Designing a nanobody against a DUF1987 protein

This site on a DUF1987 domain-containing protein from Bacteroidota posed a mixed chemical problem: aromatic rings lay among acidic side chains, mostly on loops. A binder had to cover the rings without stranding the carboxylates, which are costly to take out of water.

Target sequence: MSDLKTSEKLVIEPTFTTPEIIFDPSNNRFFIGGNSYPENSLKFYSPVLAWLEQFVQRHTPRPEPLVLEVKLEYFNTSTAKVLLDLFRHFEALHEKGQPVQIRWVYLQEDTEMEDAGLDYQAAVKVPFELVPINDPEA

Starting nanobody: QVQLVESGGGLVQPGGSLRLSCVDSRSISSVYISNWYRQAPGKERELVAALNKRRRTYYADSVKGRFTISRDNAKNTVYLQMRDLKPEDTAVYYCNLLRPILDDDNPWGQGTQVTVSS

Co-folded model of the target and the binder:
Amino acid sequence: MSDLKTSEKLVIEPTFTTPEIIFDPSNNRFFIGGNSYPENSLKFYSPVLAWLEQFVQRHTPRPEPLVLEVKLEYFNTSTAKVLLDLFRHFEALHEKGQPVQIRWVYLQEDTEMEDAGLDYQAAVKVPFELVPINDPEA
Amino acid sequence: QVQLVESGGGLVQPGGSLRLSCVDSRSISSVYISNWYRQAPGKERELVAALNKRRRTYYADSVKGRFTISRDNAKNTVYLQMRDLKPEDTAVYYCNLLRPILDDDNPWGQGTQVTVSS
């Protein structure tokens, strides 16, 4: 019974103002990307956080690292608070024995996004890698 | 106090043009995304145009080819140029300027009414 729920995935298609979210344990794919400035962040993120809470409760640790990739072009302050809460769920997985890494992917010229990544890196208790990339549309 | 003011709305016949302006009391040079939304009575607010700091644009399908978003940092102003206006464009138009991840003080203004009718 619990194995069926831990194999369920969460997929949210992107809009211009809300990110793509893929949490897919069966394929070991955890991804957030795009923009995040919903008018009602609680409404948008509540099902995401609820999914993560259930996933953490049911997850059986495995030796393969669980890697969360975050590739946001913009996010607002309410998203910033939610991201920290979201990262706390991945910390909880790590505390249960699951190897976890977070990858913060950002355009190398975007110093504000780099600074945000450094702040999260200092605040979270799991490996947190800053990954600068070139602008694919330059 | 941060203040954001939309202006340039009015009554116009179908096929007409208007240019909306959005002026912020703070500098807009740090704005990541400039947005224009609209809200018709009894409907949800919808994003109609956006411009990021790298000058890439978004337009809703209903306004593509008719609306143009732009900004002038020297005048501290974001514009929405609307052409070939249709009755369906009747709404209150709001701008919303998004800054980096600081304490989020990205207020909504009172908006500016656009009415398209013969």
């Amino acid at each position: 019974m619990s194995d069926l729920k831990t194999s369920e995935k969460l997929v949210i298609e992107p809009t211009f103002t809300t990110p793509e979210i893929i949490f897919d344990p069966s394929n070991n794919r955890f991804f957030i990307g795009g923009n995040s400035y919903p008018e009602n962040s609680l409404k948008f993120y509540s099902p995401v956080l609820a999914w993560l809470e259930q996933f953490v409760q049911r997850h059986t640790p495995r030796p393969e690292p669980l890697v969360l990739e975050v590739k946001l072009e913009y996010f607002n302050t309410s998203t910033a608070k939610v991201l920290l809460d979201l990262f706390r769920h991945f910390e909880a997985l790590h505390e249960k024995g699951q190897p976890v890494q977070i990858r913060w992917v950002y355009l190398q010229e975007d110093t504000e996004m780099e600074d945000a990544g450094l702040d999260y890196q200092a605040a979270v208790k799991v490996p947190f890698e800053l990954v600068p990339i070139n602008d694919p549309e330059a | 106090q941060v203040q954001l003011v939309e202006s340039g709305g009015g009554l116009v016949q179908p096929g007409g043009s208007l240019r909306l302006s959005c002026v912020d009391s703070r500098s807009i040079s740090s704005v990541y995304i400039s947005n224009w939304y609209r809200q018709a009575p009894g409907k949800e607010r919808e994003l109609v145009a956006a411009l990021n700091k790298r000058r890439r644009t978004y337009y809703a399908d209903s306004v593509k080819g008719r609306f143009t978003i732009s900004r002038d940092n020297a005048k501290n102003t974001v514009y929405l140029q609307m052409r070939d206006l249709k009755p369906e464009d009747t709404a209150v138009y709001y701008c919303n300027l998004l800054r980096p991840i600081l304490d989020d003080d990205n207020p909504w203004g009172q908006g500016t009414q656009v009415t398209v009718s013969s």

All structures and binding effects described here were computed, not measured. Numbering runs sequentially along each chain, with no antibody scheme. Each variant was built on and compared with the reference, the best design up to that point.

1. R99Y changed a CDR3 arginine whose backbone hydrogen-bonded to target Tyr74. The prediction flagged it as probably indistinguishable from the reference, and it was not kept. Tyrosine made the same bond, which presumably survived because it needed only the main chain.

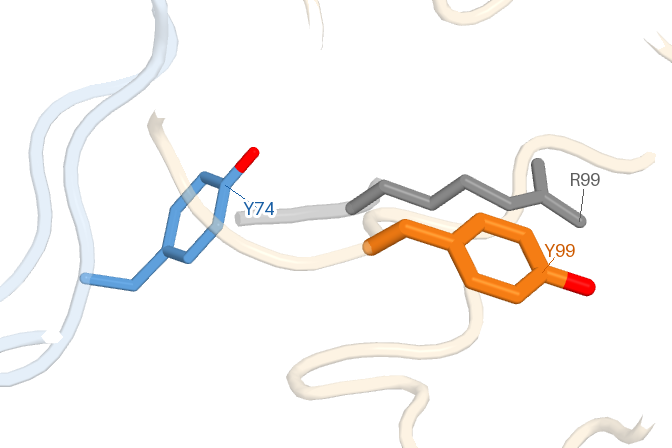
R99Y beside target Tyr74, with the old side chain in gray, the new one in orange and the target in blue. Only one of the repeated predictions is pictured each time, with dashes for its possible hydrogen bonds; a bond that most other predictions lack is treated as absent in the text.

2. Y32F+N35R altered CDR1, where Tyr32 lay against target Tyr74 and hydrogen-bonded to Asp110, while binder Asn35 touched and hydrogen-bonded to target Tyr37. This variant was predicted to stick far worse than the reference, and it could not be placed reliably. Either the lost hydroxyl or the bulky arginine might have been responsible.

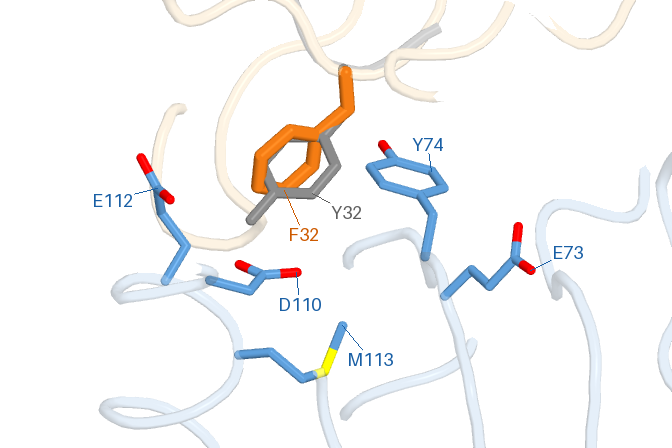
Y32F with target Glu73, Tyr74, Asp110, Glu112 and Met113.

3. L98W+I101M+D104H changed CDR3. Leu98 had rested on target Tyr37 and Tyr74, and Ile101 on Phe75 and Asn76, while Asp104 only grazed Asn76 and Thr77. The model reported impaired binding and gave no trustworthy pose. Tryptophan may have crowded the two tyrosines, though its effect could not be separated from the others.

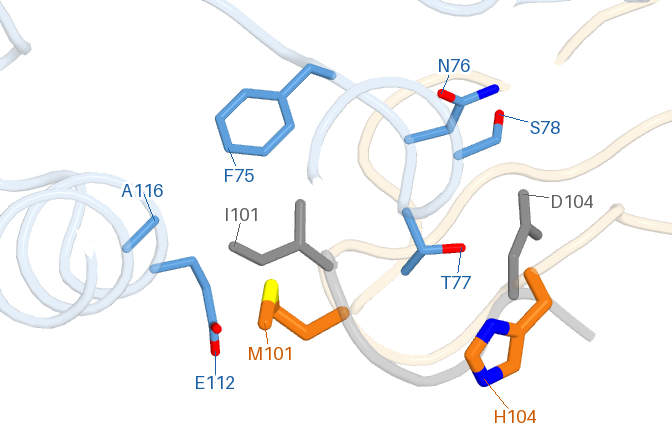
I101M and D104H near target Phe75, Asn76, Thr77 and Glu112.

4. L98P alone replaced the leucine that met target Tyr37 and Tyr74. Binding was expected to fall, and the geometry of the complex was uncertain. Proline has less reach, lacks an amide hydrogen and restricts the backbone, so it could have spoiled both the packing and the base of CDR3.

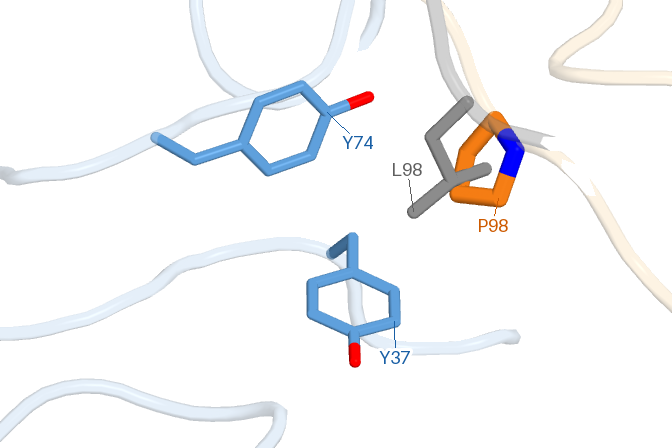
L98P with target Tyr37 and Tyr74.

5. I33V trimmed one carbon from a CDR1 residue that touched the same two target tyrosines. It was flagged in the prediction as probably looser than the reference. Valine still reached Tyr37 but no longer Tyr74, suggesting that isoleucine's extra length was needed to span both rings.

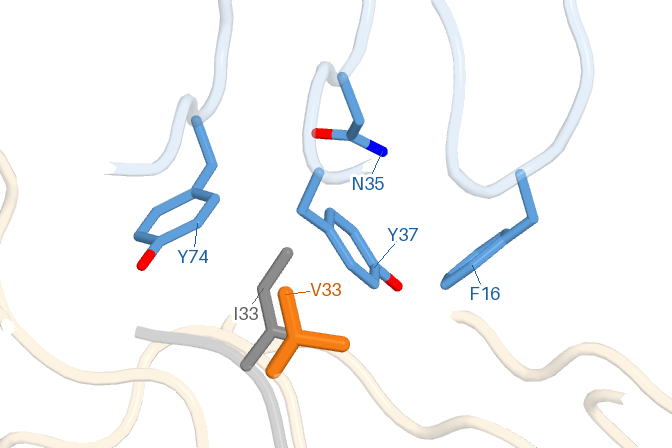
I33V with target Phe16, Asn35, Tyr37 and Tyr74.

6. K53H+L98Y+R99Y replaced a CDR2 lysine salt-bridged to target Asp110, the leucine on the tyrosine pair, and the arginine whose backbone bonded to target Tyr74. The binder bearing them was predicted to hold far less well than the reference, with no dependable pose. Since R99Y alone had been neutral, suspicion fell on the lost charge or the large ring at position 98.

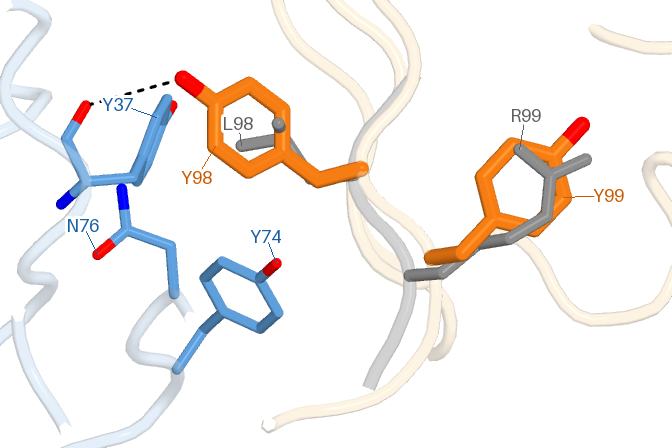
L98Y and R99Y with target Tyr37, Tyr74 and Asn76.

7. N35I+L98Y+D104T changed binder Asn35, a hydrogen-bond partner of target Tyr37, along with Leu98 on the tyrosine pair and Asp104, which skimmed target Asn76 and Thr77. The model returned severely impaired binding and no reliable placement. Isoleucine could not supply asparagine's side-chain hydrogen bond, and tyrosine may have been too large, but neither effect was isolated.

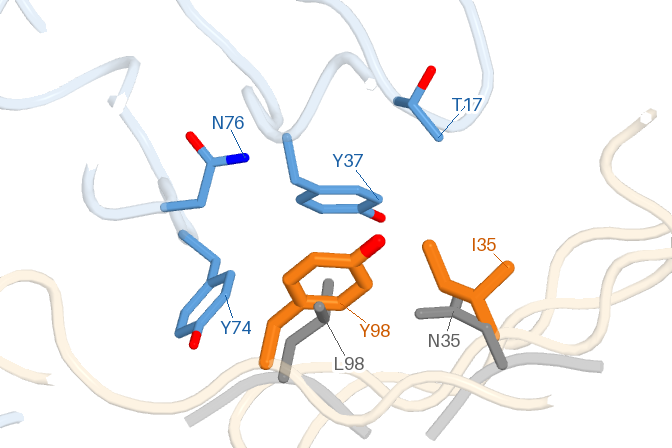
L98Y and N35I with target Thr17, Tyr37, Tyr74 and Asn76.

8. Y32R+Y58G removed two binder tyrosines: Tyr32 in CDR1, which contacted target Tyr74 and Asp110, and Tyr58 in CDR2, which leaned on target Phe16. The model expected binding to rise, and this became the reference. Arg32 stayed against Tyr74, formed salt bridges with Asp110 and Glu112, and hydrogen-bonded to the target backbone at Glu73. Gly58 hardly reached Phe16. Binder Ile101 gained packing with target Glu112 and Met113 and a backbone hydrogen bond to Glu112, while Arg99 lost its bond to Tyr74. Arginine plausibly suited this spot by laying its stem along a ring and its charge between two acids, although Y58G may also have contributed.

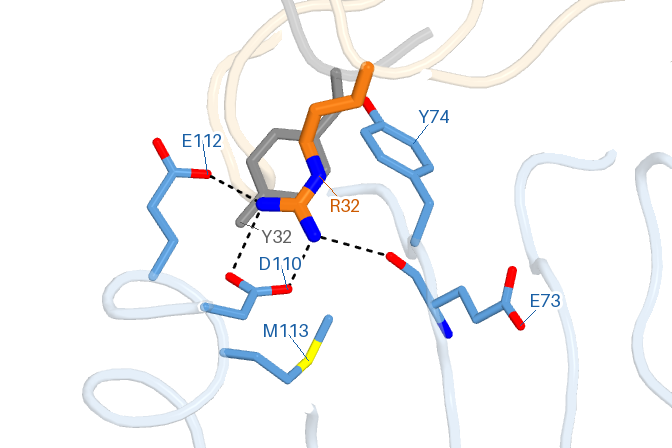
Y32R with target Glu73, Tyr74, Asp110, Glu112 and Met113.

9. I33L+N35Y+N52D changed two CDR1 residues in contact with target Tyr37, Ile33 also meeting Tyr74, and a CDR2 asparagine that brushed target Phe16 and Glu73. The prediction marked it as probably far looser than the reference, and no convincing pose emerged. Altered shapes around Tyr37, or a new negative charge near Glu73, could have accounted for the loss.

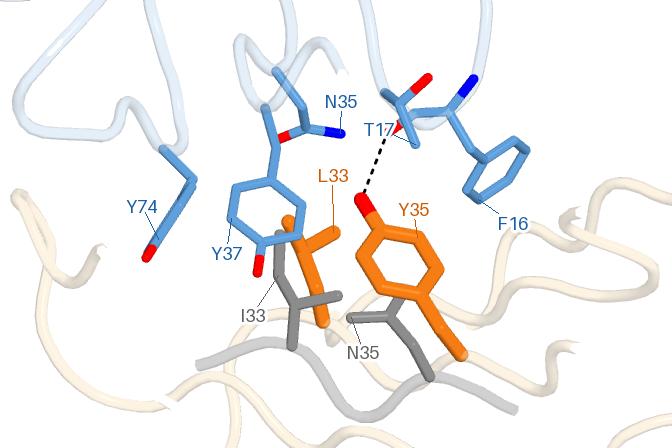
I33L and N35Y with target Phe16, Thr17, Asn35, Tyr37 and Tyr74.

10. N52T+R56H+L102G spanned CDR2 and CDR3. In the reference, Asn52 lightly touched target Phe16 and Glu73, Arg56 just reached Phe16, and Leu102 lay on Phe75. The variant was predicted to stick better and became the reference. Thr52 now packed against Phe16, and His56 touched and hydrogen-bonded to target Glu137, while Gly102 had no stable contact. Binder Arg99 regained its bond to Tyr74, and Ile101 lost its contacts with Glu112. Threonine's methyl group and histidine's polar ring may have outweighed the losses, but the credit could not be divided.

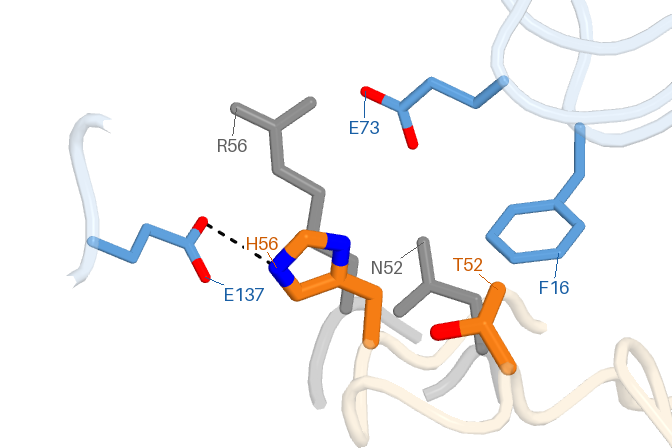
R56H and N52T with target Phe16, Glu73 and Glu137.

11. P100K replaced a CDR3 proline that sat against target Glu112. The model reported improved binding, and the mutation was carried forward. Lys100 took over from Arg99 the backbone hydrogen bond to target Tyr74. Binder Gly102 gained a main-chain-to-main-chain bond with target Phe75 and another backbone bond to Thr77. No lysine salt bridge appeared, so the likelier explanation was that removing proline let the loop settle along the target.

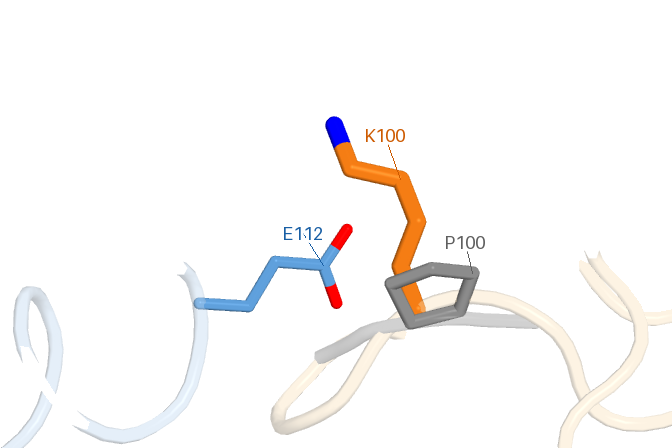
P100K beside target Glu112.

12. L98I+R99A changed the leucine on target Tyr37 and Tyr74 and an arginine now only grazing target Glu112. Binding was expected to fall sharply. Ile98 still met both rings and Ala99 still grazed Glu112, but binder Lys100 lost its bond to Tyr74. So small a change in contacts did not fully explain the drop; either mutation might have shifted the loop's preferred shape.

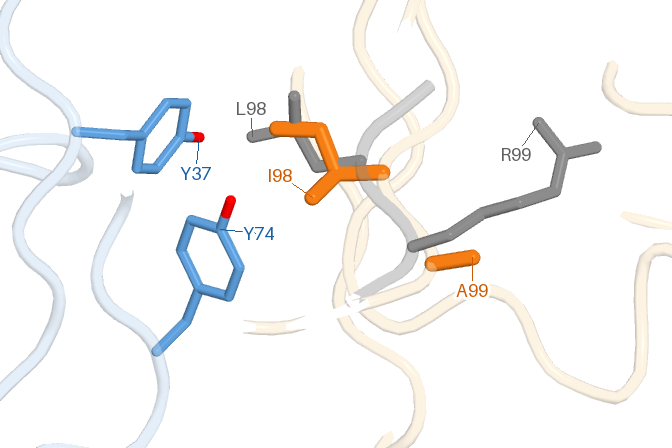
L98I and R99A with target Tyr37 and Tyr74.

13. D103N neutralized a CDR3 aspartate in marginal contact with target Tyr74, Asn76 and Thr77. The model flagged it as probably no different from the reference, and it was left behind. Asn103 made a backbone hydrogen bond to Thr77, and binder Ile33 reached target Asn35, but these additions brought no evident benefit.

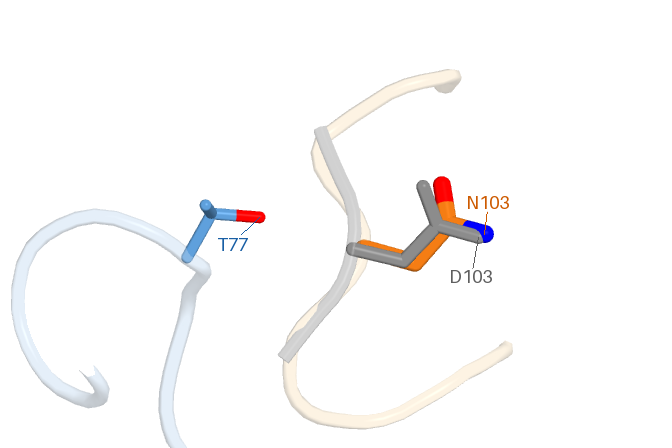
D103N beside target Thr77.

14. R55G removed a CDR2 arginine that had no persistent contact with the target. This binder was predicted to stick about as well as the reference, which stayed unchanged. Glycine made no steady contact either, suggesting that a positive charge here added little without a partner.

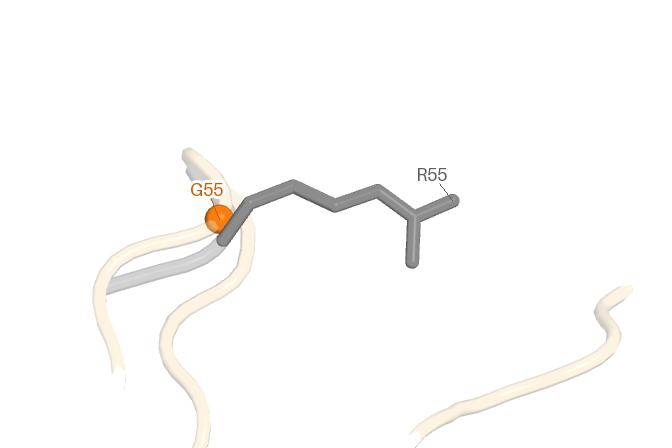
R55G, with no target residue close enough to be drawn.

15. A50L+G58L enlarged two CDR2 residues near target Phe16, which Ala50 packed against and Gly58 scarcely touched. The model gave greatly impaired binding. Both leucines and framework Leu47 now contacted Phe16, while binder Thr52 lost its place on the ring. The added bulk probably displaced a better-fitting arrangement.

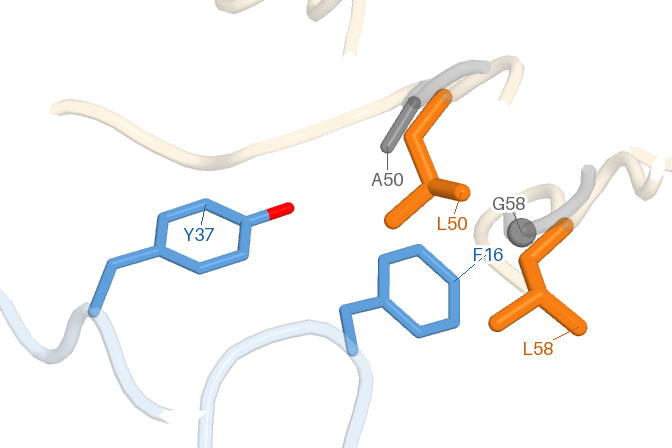
A50L and G58L with target Phe16 and Tyr37.

16. S29A changed a CDR1 serine with no lasting target contact. The model expected binding to hold, and the reference was retained. Alanine likewise stayed off the target, so the hydroxyl was probably dispensable.

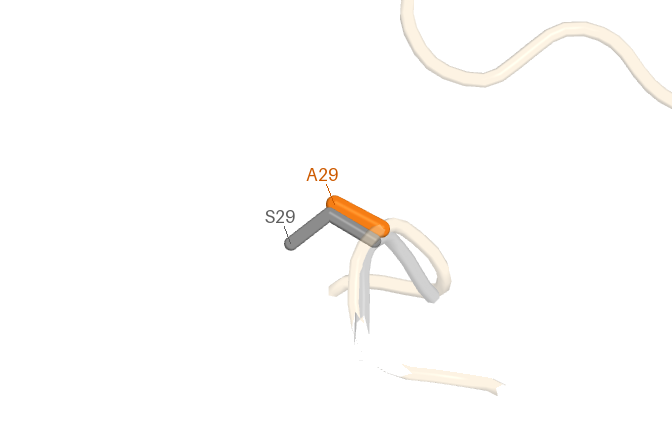
S29A, with no target residue near enough to be shown.

The best design was variant 11, carrying Y32R+N52T+R56H+Y58G+P100K+L102G. It was predicted to bind far better than the starting nanobody, with a confidently modelled interface.

Final sequence: QVQLVESGGGLVQPGGSLRLSCVDSRSISSVRISNWYRQAPGKERELVAALTKRRHTGYADSVKGRFTISRDNAKNTVYLQMRDLKPEDTAVYYCNLLRKIGDDDNPWGQGTQVTVSS

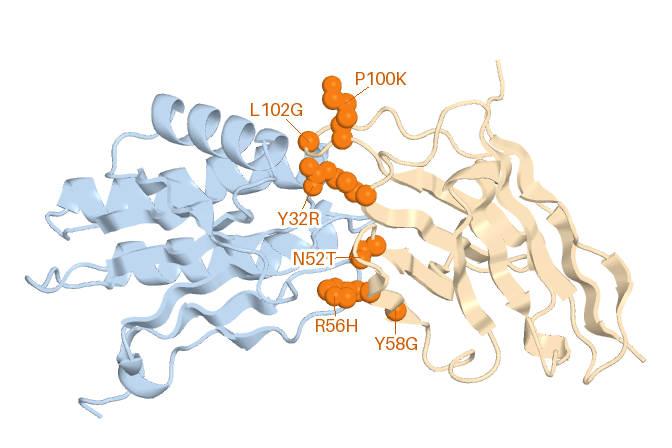
The final complex, with the target in pale blue, the binder in pale orange and the side chains that differ from the start as orange spheres.

The predictions favored a close aliphatic fit to target Tyr37 and Tyr74, supplied by binder Ile33 and Leu98, with binder Asn35 hydrogen-bonding to Tyr37. Every variant that altered one of these three fared worse, although only I33V and L98P were tested alone. Around this core, the favored design met the target's acids with basic or hydrogen-bonding side chains: Arg32 at Asp110 and Glu112, Arg45 at Glu39, Arg54 at Glu73, Asp135 and Glu137, and His56 at Glu137.

Near target Phe16, the predictions preferred the compact set of Ala50, Thr52 and Gly58. In CDR3, they favored a non-proline residue at 100, hydrophobic Ile101 against target Tyr74, Phe75 and Met113, and a backbone free to hydrogen-bond along target Tyr74 to Thr77, with binder Asp104 also engaging Thr77. They argued against shortening Ile33, replacing Leu98 or crowding Phe16 with larger side chains, and showed no gain from the mutations tried away from the interface.